Mutating a nanobody against a bacterial helix-turn-helix protein

The target was a bacterial protein containing a helix-turn-helix domain, and the binder was a 119-residue nanobody.

Target sequence: MAHQETGAERLLTEAEVADRLSVKRQTLQAWRARGHGPGFIKVGAAVRYSSAAVAAWLATRTVTPRVGRGGVAL

Starting nanobody: QVQLVESGGGLVQAGGSLRLSCGASGTTSIPALMGWYRQASGKQRELVASIFLDGDTDYADSVKGRFTISRDNAKNTVYLQMNSLKPEDTAVYYCKAIELRGTTINSYWGQGTQVTVSS

Modelled complex:
Amino acid sequence: MAHQETGAERLLTEAEVADRLSVKRQTLQAWRARGHGPGFIKVGAAVRYSSAAVAAWLATRTVTPRVGRGGVAL
Amino acid sequence: QVQLVESGGGLVQAGGSLRLSCGASGTTSIPALMGWYRQASGKQRELVASIFLDGDTDYADSVKGRFTISRDNAKNTVYLQMNSLKPEDTAVYYCKAIELRGTTINSYWGQGTQVTVSS
């Protein structure tokens, strides 16, 4: 039963995202305030996330900086 | 598949220290996040600490300043250094890893290791 859901991309609540990313809800809130974290939308007062936005953001955490320095990729 | 193996649990006196380890094997990529949860008898499992591949961390308020999470990406291993232990830290500690495959986020759990803090 390790299969996980990739189906319809219903929007995720803040609590669901915090659980998926193993962070506190307060951490998500601080990220939004600073312009960091997964992309989100507002539905009235509620914050919602798409699974795709969470995955895309998480992917940025898995990129290792290139070893070279000094503008190798300009 | 991904397998997580915890070690380092045991019995320790209040005020003491313990270091947990969790190794991940069978991954297709380095886990994007690894972390520790704990579950005391009769309570919900709760986040203790987490660490992203790039080194960012998050801690439960109850352990901030006492516990330190770290990871060794070459070994796919996460550690939890627990200092100034209190009886309230008694719980089964579970390792969690998150693997990103394309747009799918998969999570995996270890079997847990008991930490008991005696007064």
């Amino acid at each position: 039963m390790a299969h996980q859901e990739t189906g319809a991309e219903r929007l995720l609540t803040e609590a669901e995202v915090a659980d998926r990313l193993s962070v506190k809800r307060q951490t998500l809130q601080a990220w939004r305030a600073r312009g960091h974290g997964p992309g989100f939308i507002k539905v009235g007062a509620a914050v919602r996330y798409s699974s795709a936005a969470v995955a895309a953001w998480l992917a940025t955490r898995t990129v290792t900086p290139r070893v070279g320095r000094g503008g190798v990729a300009l | 598949q991904v397998q997580l193996v915890e070690s380092g649990g045991g019995l320790v006196q209040a005020g003491g220290s313990l270091r947990l380890s969790c190794g991940a094997s069978g991954t297709t990529s380095i886990p994007a996040l690894m972390g520790w949860y704990r579950q005391a008898s009769g309570k919900q499992r709760e986040l203790v600490a987490s660490i992203f591949l790039d080194g960012d961390t998050d801690y439960a308020d109850s352990v901030k300043g006492r516990f330190t999470i770290s990871r060794d990406n070459a070994k796919n291993t996460v550690y939890l250094q627990m200092n100034s232990l209190k009886p309230e830290d008694t719980a089964v500690y579970y390792c969690k890893a998150i693997e990103l495959r394309g747009t799918t986020i998969n999570s995996y759990w270890g079997q847990g290791t008991q930490v008991t803090v005696s007064s």

The site spanned two stretches of the target. One ran from helical Asp19, Arg20 and Leu21, through a loop of Ser22, Val23 and Lys24, to helical Thr27 and Trp31. The other was the largely hydrophobic helix face from Val54 to Arg61 and the loop after it.

All structures and binding effects described here were computed, and none was measured. Residues are numbered sequentially along each chain, without an antibody numbering scheme. Every mutation was in the nanobody, and each mutant was compared with the baseline, the best design up to that point.

The first mutant changed phenylalanine 52 to leucine and aspartate 58 to proline, both in CDR2, and ranked far lower. Phe52 had rested against target Val23, Trp31, Trp57, Leu58 and Arg61, while Asp58 had formed a salt bridge with target Lys24 and hydrogen bonds to its backbone and to Thr27. The mutant could not be placed reliably. Leucine offers less surface and proline cannot make those polar bonds, so either could have been responsible.

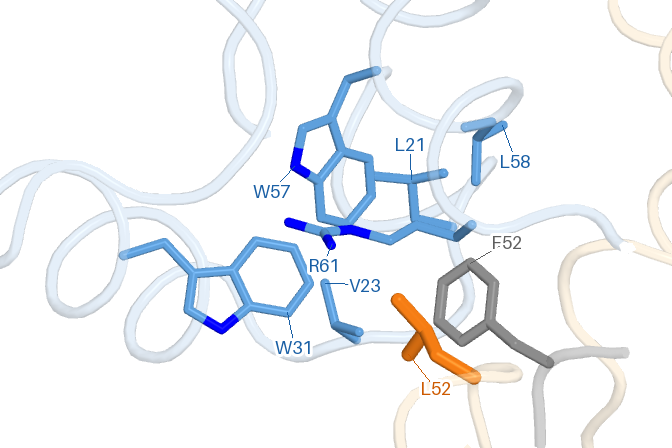
Phenylalanine 52 to leucine near target Val23, Trp31, Trp57 and Leu58, with the old side chain gray, the new one orange and target residues blue. The close-ups each come from a single predicted structure, whose polar contacts are dashed; some don't hold up in repeat predictions, and the text doesn't count them.

Aspartate 54 to asparagine in CDR2, with lysine 96 to arginine in CDR3, was predicted to destabilize the complex greatly. Asp54 had paired with target Arg61, and Lys96 had hydrogen-bonded to target Ser22 and the Asp19 backbone. No dependable model emerged. Asparagine removes a charge, and arginine's broad tip may not fit where lysine's amine did, but the two effects were not separated.

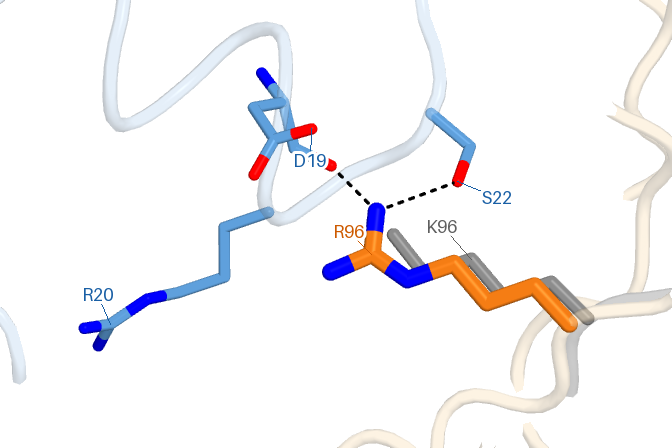
Lysine 96 to arginine beside target Asp19, Arg20 and Ser22.

Changing serine 50 to histidine in CDR2 gave a much poorer predicted binder. Ser50 had sat against target Ser22 and hydrogen-bonded to its backbone. The mutant's binding mode was uncertain, plausibly because a ring needs more room than this close approach allows.

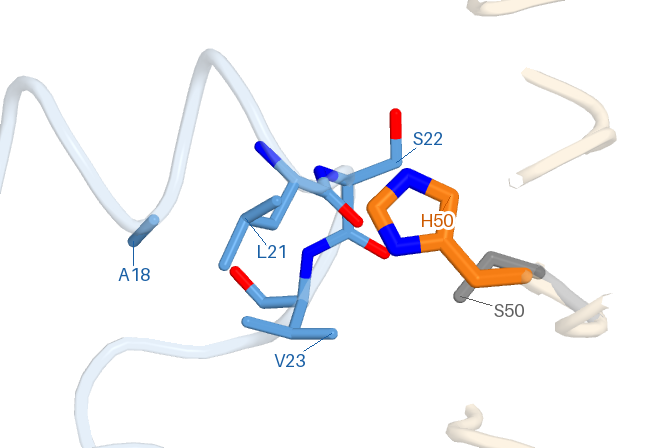
Serine 50 to histidine near target Leu21, Ser22 and Val23, with the mutant overlaid on the earlier pose.

Next came aspartate 56 to phenylalanine and aspartate 58 to isoleucine in CDR2, a pair predicted to be strongly deleterious. The aspartates had formed salt bridges with target Arg61 and Lys24, respectively. Hydrophobic side chains cannot balance those positive charges, which may be why no convincing complex was obtained.

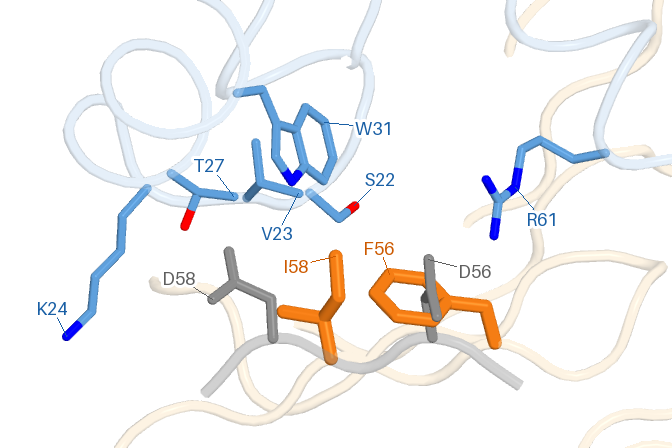
Aspartate 58 to isoleucine and aspartate 56 to phenylalanine near target Lys24, Thr27, Trp31 and Arg61.

Aspartate 58 to threonine, on its own, was predicted to be harmful. Threonine can hydrogen-bond, but it is uncharged and cannot reproduce the salt bridge to target Lys24. The mutant's placement was again unreliable, suggesting that polarity alone did not replace the carboxylate.

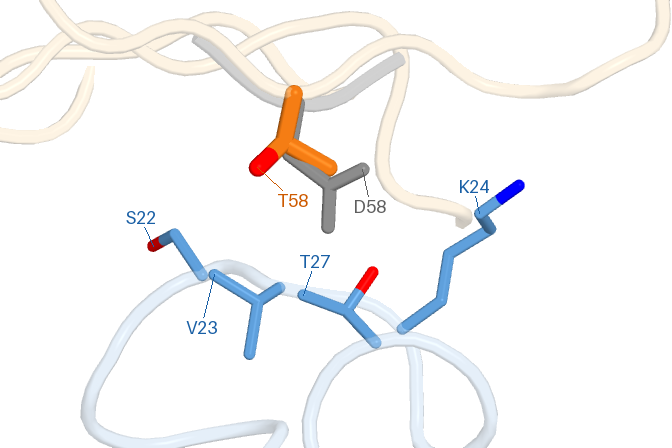
Aspartate 58 to threonine beside target Val23, Lys24 and Thr27.

In CDR3, leucine 100 to isoleucine was predicted to be neutral. Leu100 had lain across target Ala55, Leu58 and Ala59, and isoleucine kept the latter two. Nanobody Leu33 also lost touch with target Ser22, and nanobody Ile105 with target Val54. This patch apparently tolerated a differently branched side chain of the same size. The starting design remained the baseline.

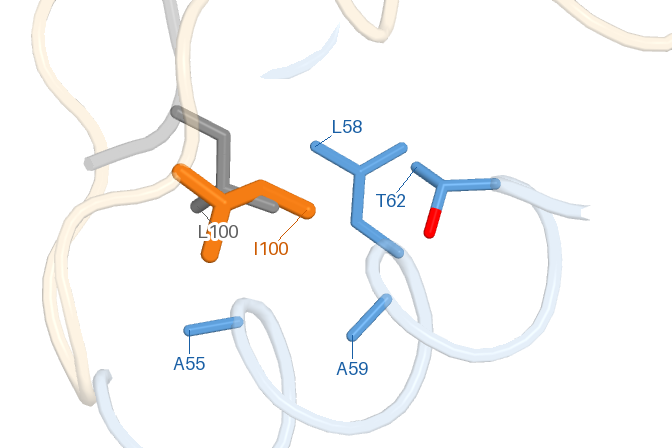
Leucine 100 to isoleucine near target Ala55, Leu58 and Ala59.

Aspartate 56 to glutamate in CDR2, together with isoleucine 105 to leucine in CDR3, was predicted to stabilize the complex. Glu56 kept the salt bridge to target Arg61, leaned against that residue, and added a salt bridge to Arg34 and a hydrogen bond to Trp31. Leu105 stayed on target Ala55 and Leu58 but left Val54, and nanobody Leu33 gained target Leu21. Glutamate's longer reach was a plausible explanation, though neither mutation was tested alone. Both entered the baseline.

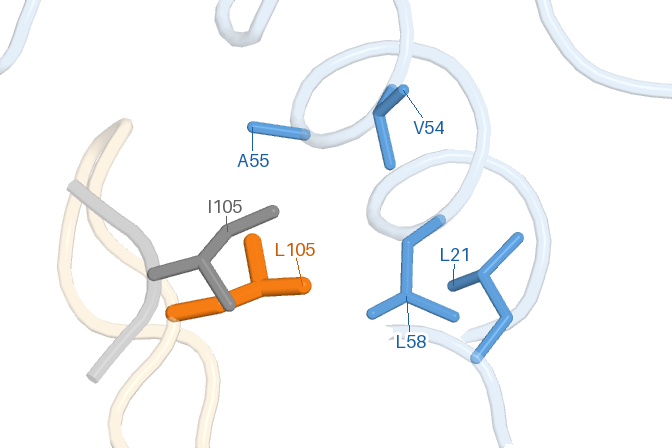
Isoleucine 105 to leucine near target Leu21, Val54, Ala55 and Leu58.

A mutant with isoleucine 30 to tryptophan in CDR1 and aspartate 58 to phenylalanine ranked lower. Neither residue at position 30 touched the target consistently. Phe58 lay against target Val23, Thr27 and Trp31 but gave up the aspartate's salt bridge and hydrogen bonds, while nanobody Phe52 and Glu56 lost their contacts with Trp31. The ring may have displaced its neighbors without making up for the loss of target Lys24, although an indirect effect of Trp30 remained possible.

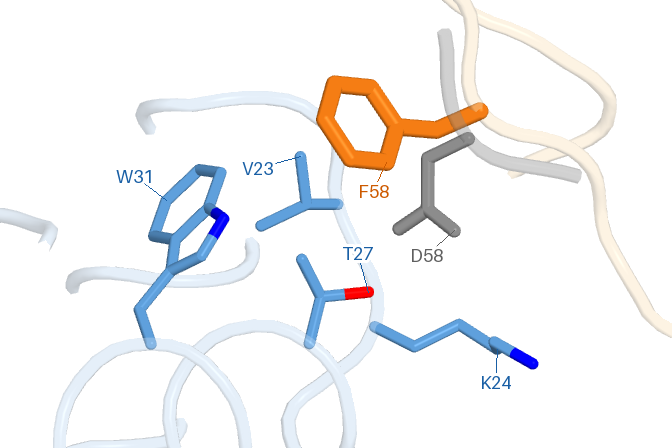
Aspartate 58 to phenylalanine near target Val23, Lys24, Thr27 and Trp31.

Leucine 53 to isoleucine in CDR2 and isoleucine 98 to histidine in CDR3 were together predicted to be deleterious. Position 53 kept its contact with target Thr62. Ile98 had only grazed the target, whereas His98 hydrogen-bonded to target Ser22 and the Arg20 backbone. Meanwhile nanobody Lys96 lost its bond to Ser22, and Leu105 left target Ala55. Histidine may have competed with the lysine, so its new bonds were not necessarily a net gain.

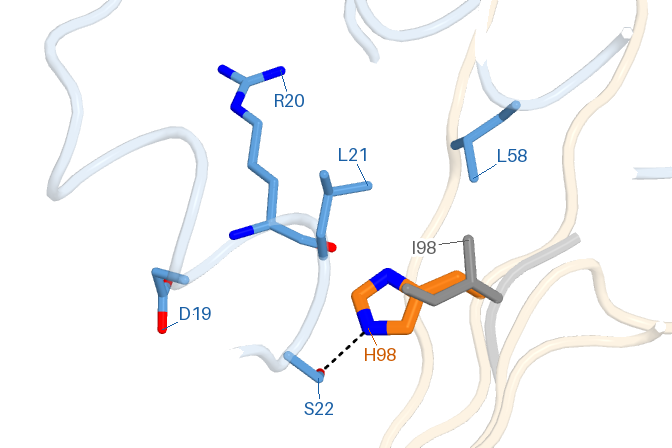
Isoleucine 98 to histidine beside target Arg20, Leu21 and Ser22.

Returning glutamate 56 to aspartate while changing leucine 105 to phenylalanine produced a poorer predicted binder. The shorter acid held target Arg61 but lost Trp31 and Arg34. Phe105 added target Arg20 and Val54 to its contacts, and nanobody Tyr37 and Lys96 gained hydrogen bonds to the target backbone, but nanobody Ala32 came away from target Leu58. The result fitted a preference for glutamate at 56, though the ring's bulk could also have mattered.

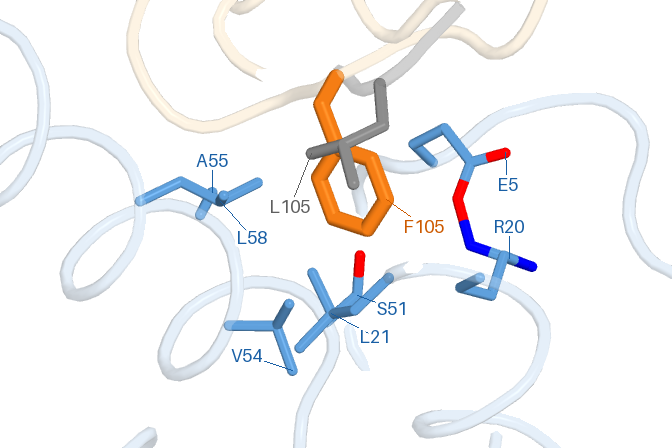
Leucine 105 to phenylalanine near target Arg20, Val54, Ala55 and Leu58.

The single mutation isoleucine 98 to threonine was predicted to be beneficial. Ile98 had brushed target Arg20, Leu21, Ser22 and Leu58, and Thr98 lightly touched only Arg20. The contacts did not explain the gain, although a smaller, polar residue may sit more easily beside this polar edge of the site. Thr98 joined Glu56 and Leu105 in the baseline.

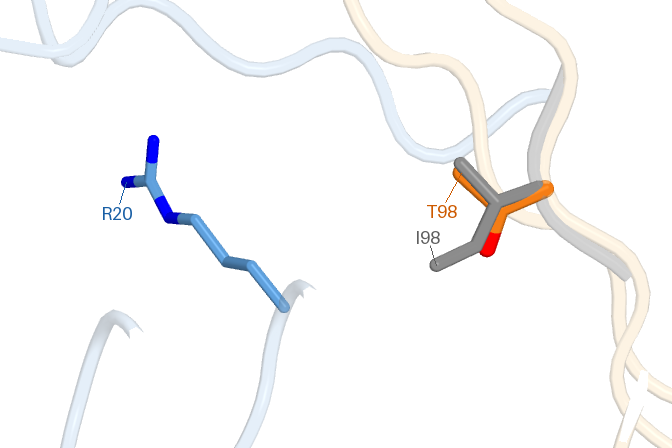
Isoleucine 98 to threonine near target Arg20, with the old nanobody overlaid on the new pose.

Aspartate 54 to arginine was predicted to be harmless and was not kept. It exchanged the salt bridge with target Arg61 for a hydrogen bond to the Thr60 backbone, and lay along Arg61 and Pro65. Nanobody Glu56 lost its close packing with Arg61. Since reversing the charge made little difference, the salt bridge from position 54 seemed replaceable. That cast suspicion on Arg96 in the earlier Asn54 mutant, without settling the matter.

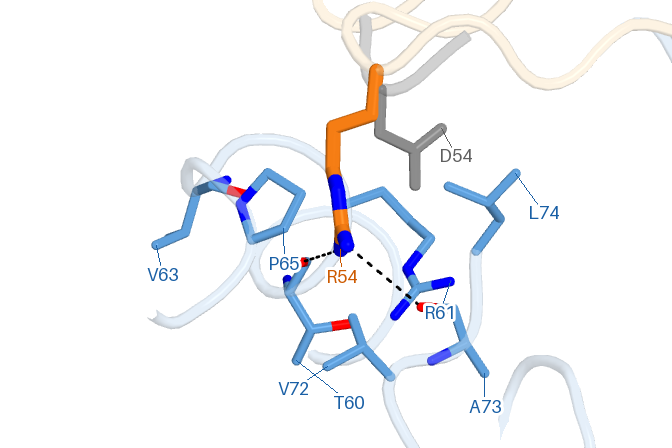
Aspartate 54 to arginine near target Thr60, Arg61 and Pro65.

In CDR1, leucine 33 to histidine ranked far lower. Leu33 had touched both target Leu21 and Leu58, but histidine reached only Leu21, while nanobody Glu56 gained contact with target Trp31. A flat, polar ring was probably a poor substitute for an aliphatic group between two leucines.

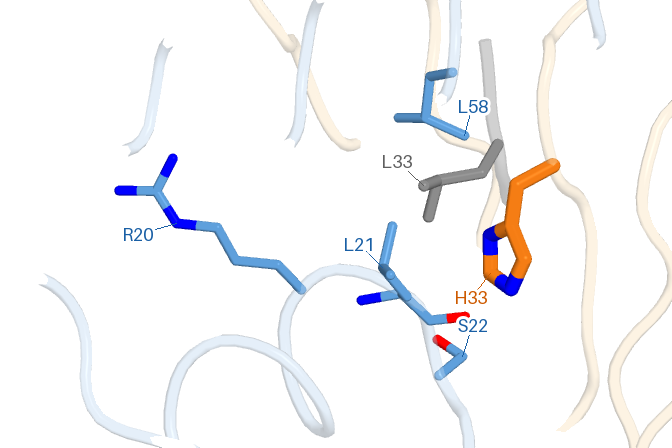
Leucine 33 to histidine near target Leu21 and Leu58.

Combining aspartate 58 to glutamate with leucine 100 to tryptophan was predicted to be very harmful. Glu58 preserved the polar bonds to target Lys24 and Thr27. Trp100 left target Ala55 and Leu58 and lay on Ala59 and Thr62, and the nanobody shifted, bringing its Thr103 to target Ala52 and its Leu105 to target Arg20. An oversized indole seemed the likelier cause, but the longer acid could also have moved the nanobody.

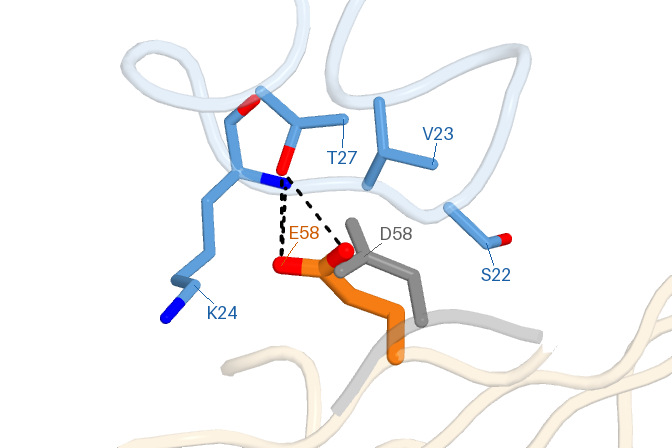
Aspartate 58 to glutamate beside target Val23, Lys24 and Thr27.

With aspartate 54 to tyrosine, the design ranked about the same, and the baseline stood. The ring stretched along the target from Arg61 to Pro65, and the residue hydrogen-bonded to Thr64. Its salt bridge to Arg61 was gone, as was the packing of nanobody Glu56 against that arginine. As with Arg54, new contacts appeared only to offset those lost.

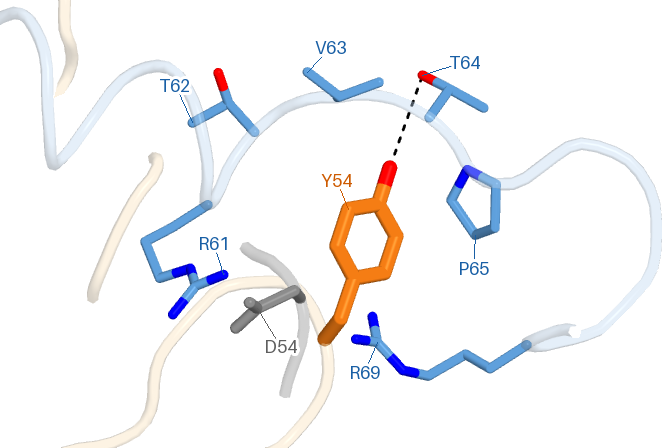
Aspartate 54 to tyrosine along target Arg61, Thr62, Val63, Thr64 and Pro65.

Phenylalanine 52 to valine with leucine 100 to tryptophan was predicted to destabilize the complex severely. No trustworthy arrangement was found. Valine would fill little of the space among target Val23, Trp31, Trp57 and Leu58, and tryptophan might again have fitted poorly on the Ala55 to Ala59 patch. Each position had now been changed in two heavily penalized mutants, always alongside another mutation.

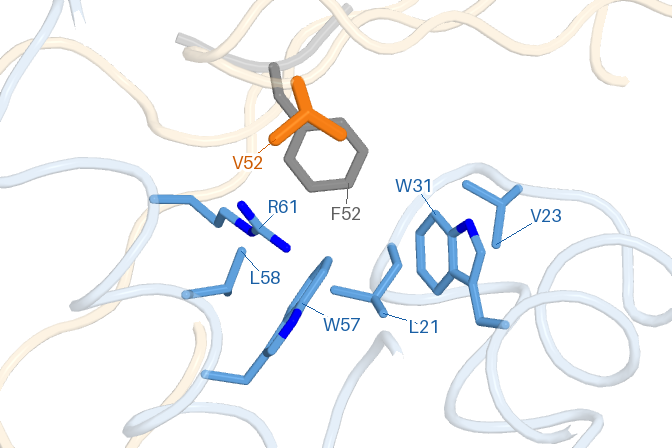
Phenylalanine 52 to valine near target Val23, Trp31, Trp57 and Leu58.

Leucine 33 to isoleucine with aspartate 54 to arginine gave a better predicted binder. Ile33 touched target Leu21 and Leu58, as leucine had. Arg54 again bonded to the target Thr60 backbone and lay against Arg61 despite their like charges, while nanobody Glu56 kept its salt bridge to Arg61 but lost the close packing. Arg54 alone had been neutral, which pointed to Ile33 or to the combination. The contacts showed no clear reason, though isoleucine may have fitted the two leucines more snugly. Both mutations were kept.

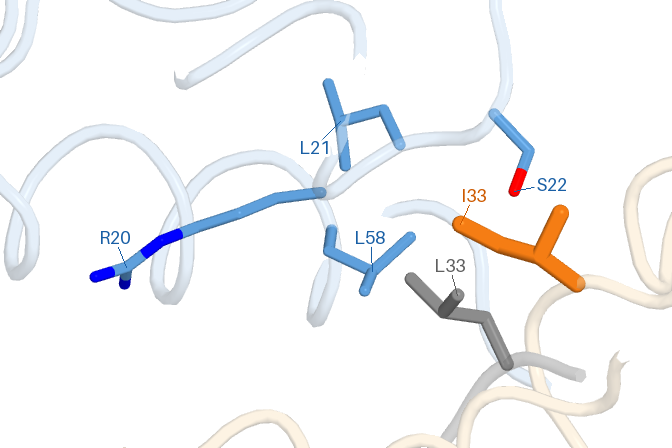
Leucine 33 to isoleucine near target Leu21 and Leu58.

This mutant was the best design overall. Carrying Ile33, Arg54, Glu56, Thr98 and Leu105, it ranked far higher than the start, and its interface was predicted with confidence.

Final nanobody: QVQLVESGGGLVQAGGSLRLSCGASGTTSIPAIMGWYRQASGKQRELVASIFLRGETDYADSVKGRFTISRDNAKNTVYLQMNSLKPEDTAVYYCKATELRGTTLNSYWGQGTQVTVSS

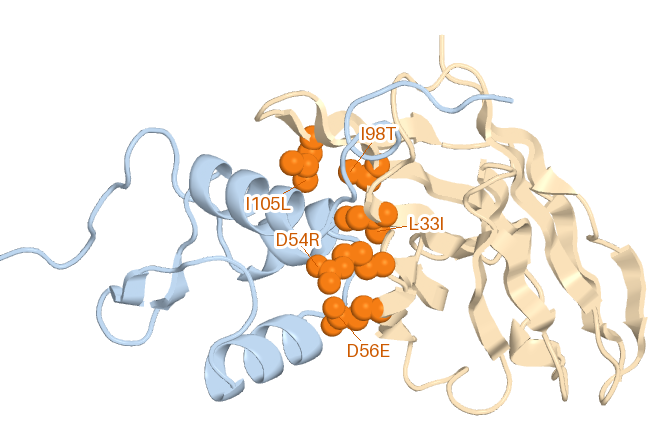
The final complex, with the target pale blue, the nanobody pale orange and side chains that differ from the start as orange spheres.

For this target, the predictions favored a hydrophobic center surrounded by well-placed polar groups. Target Leu58 and its neighbors were best served by an aliphatic residue at nanobody position 33 and leucine-sized residues at 100 and 105, with phenylalanine at 52 reaching target Val23, Trp31 and Trp57. The target's Ser22 loop was held by a small serine at 50, along with Lys96 and framework Tyr37 and Leu47. Target Lys24 favored aspartate at 58, supported by framework Asp61, and target Arg61 was well matched by glutamate at 56. Position 54 accepted acidic, basic or aromatic side chains, and position 98 did best with a small threonine.

The predictions argued most directly against histidine at 33 or 50 and against losing the carboxylate at 58. Less certainly, because these mutations came in pairs, they disfavored shrinking Phe52, putting large rings at 98, 100 or 105, and placing arginine at 96.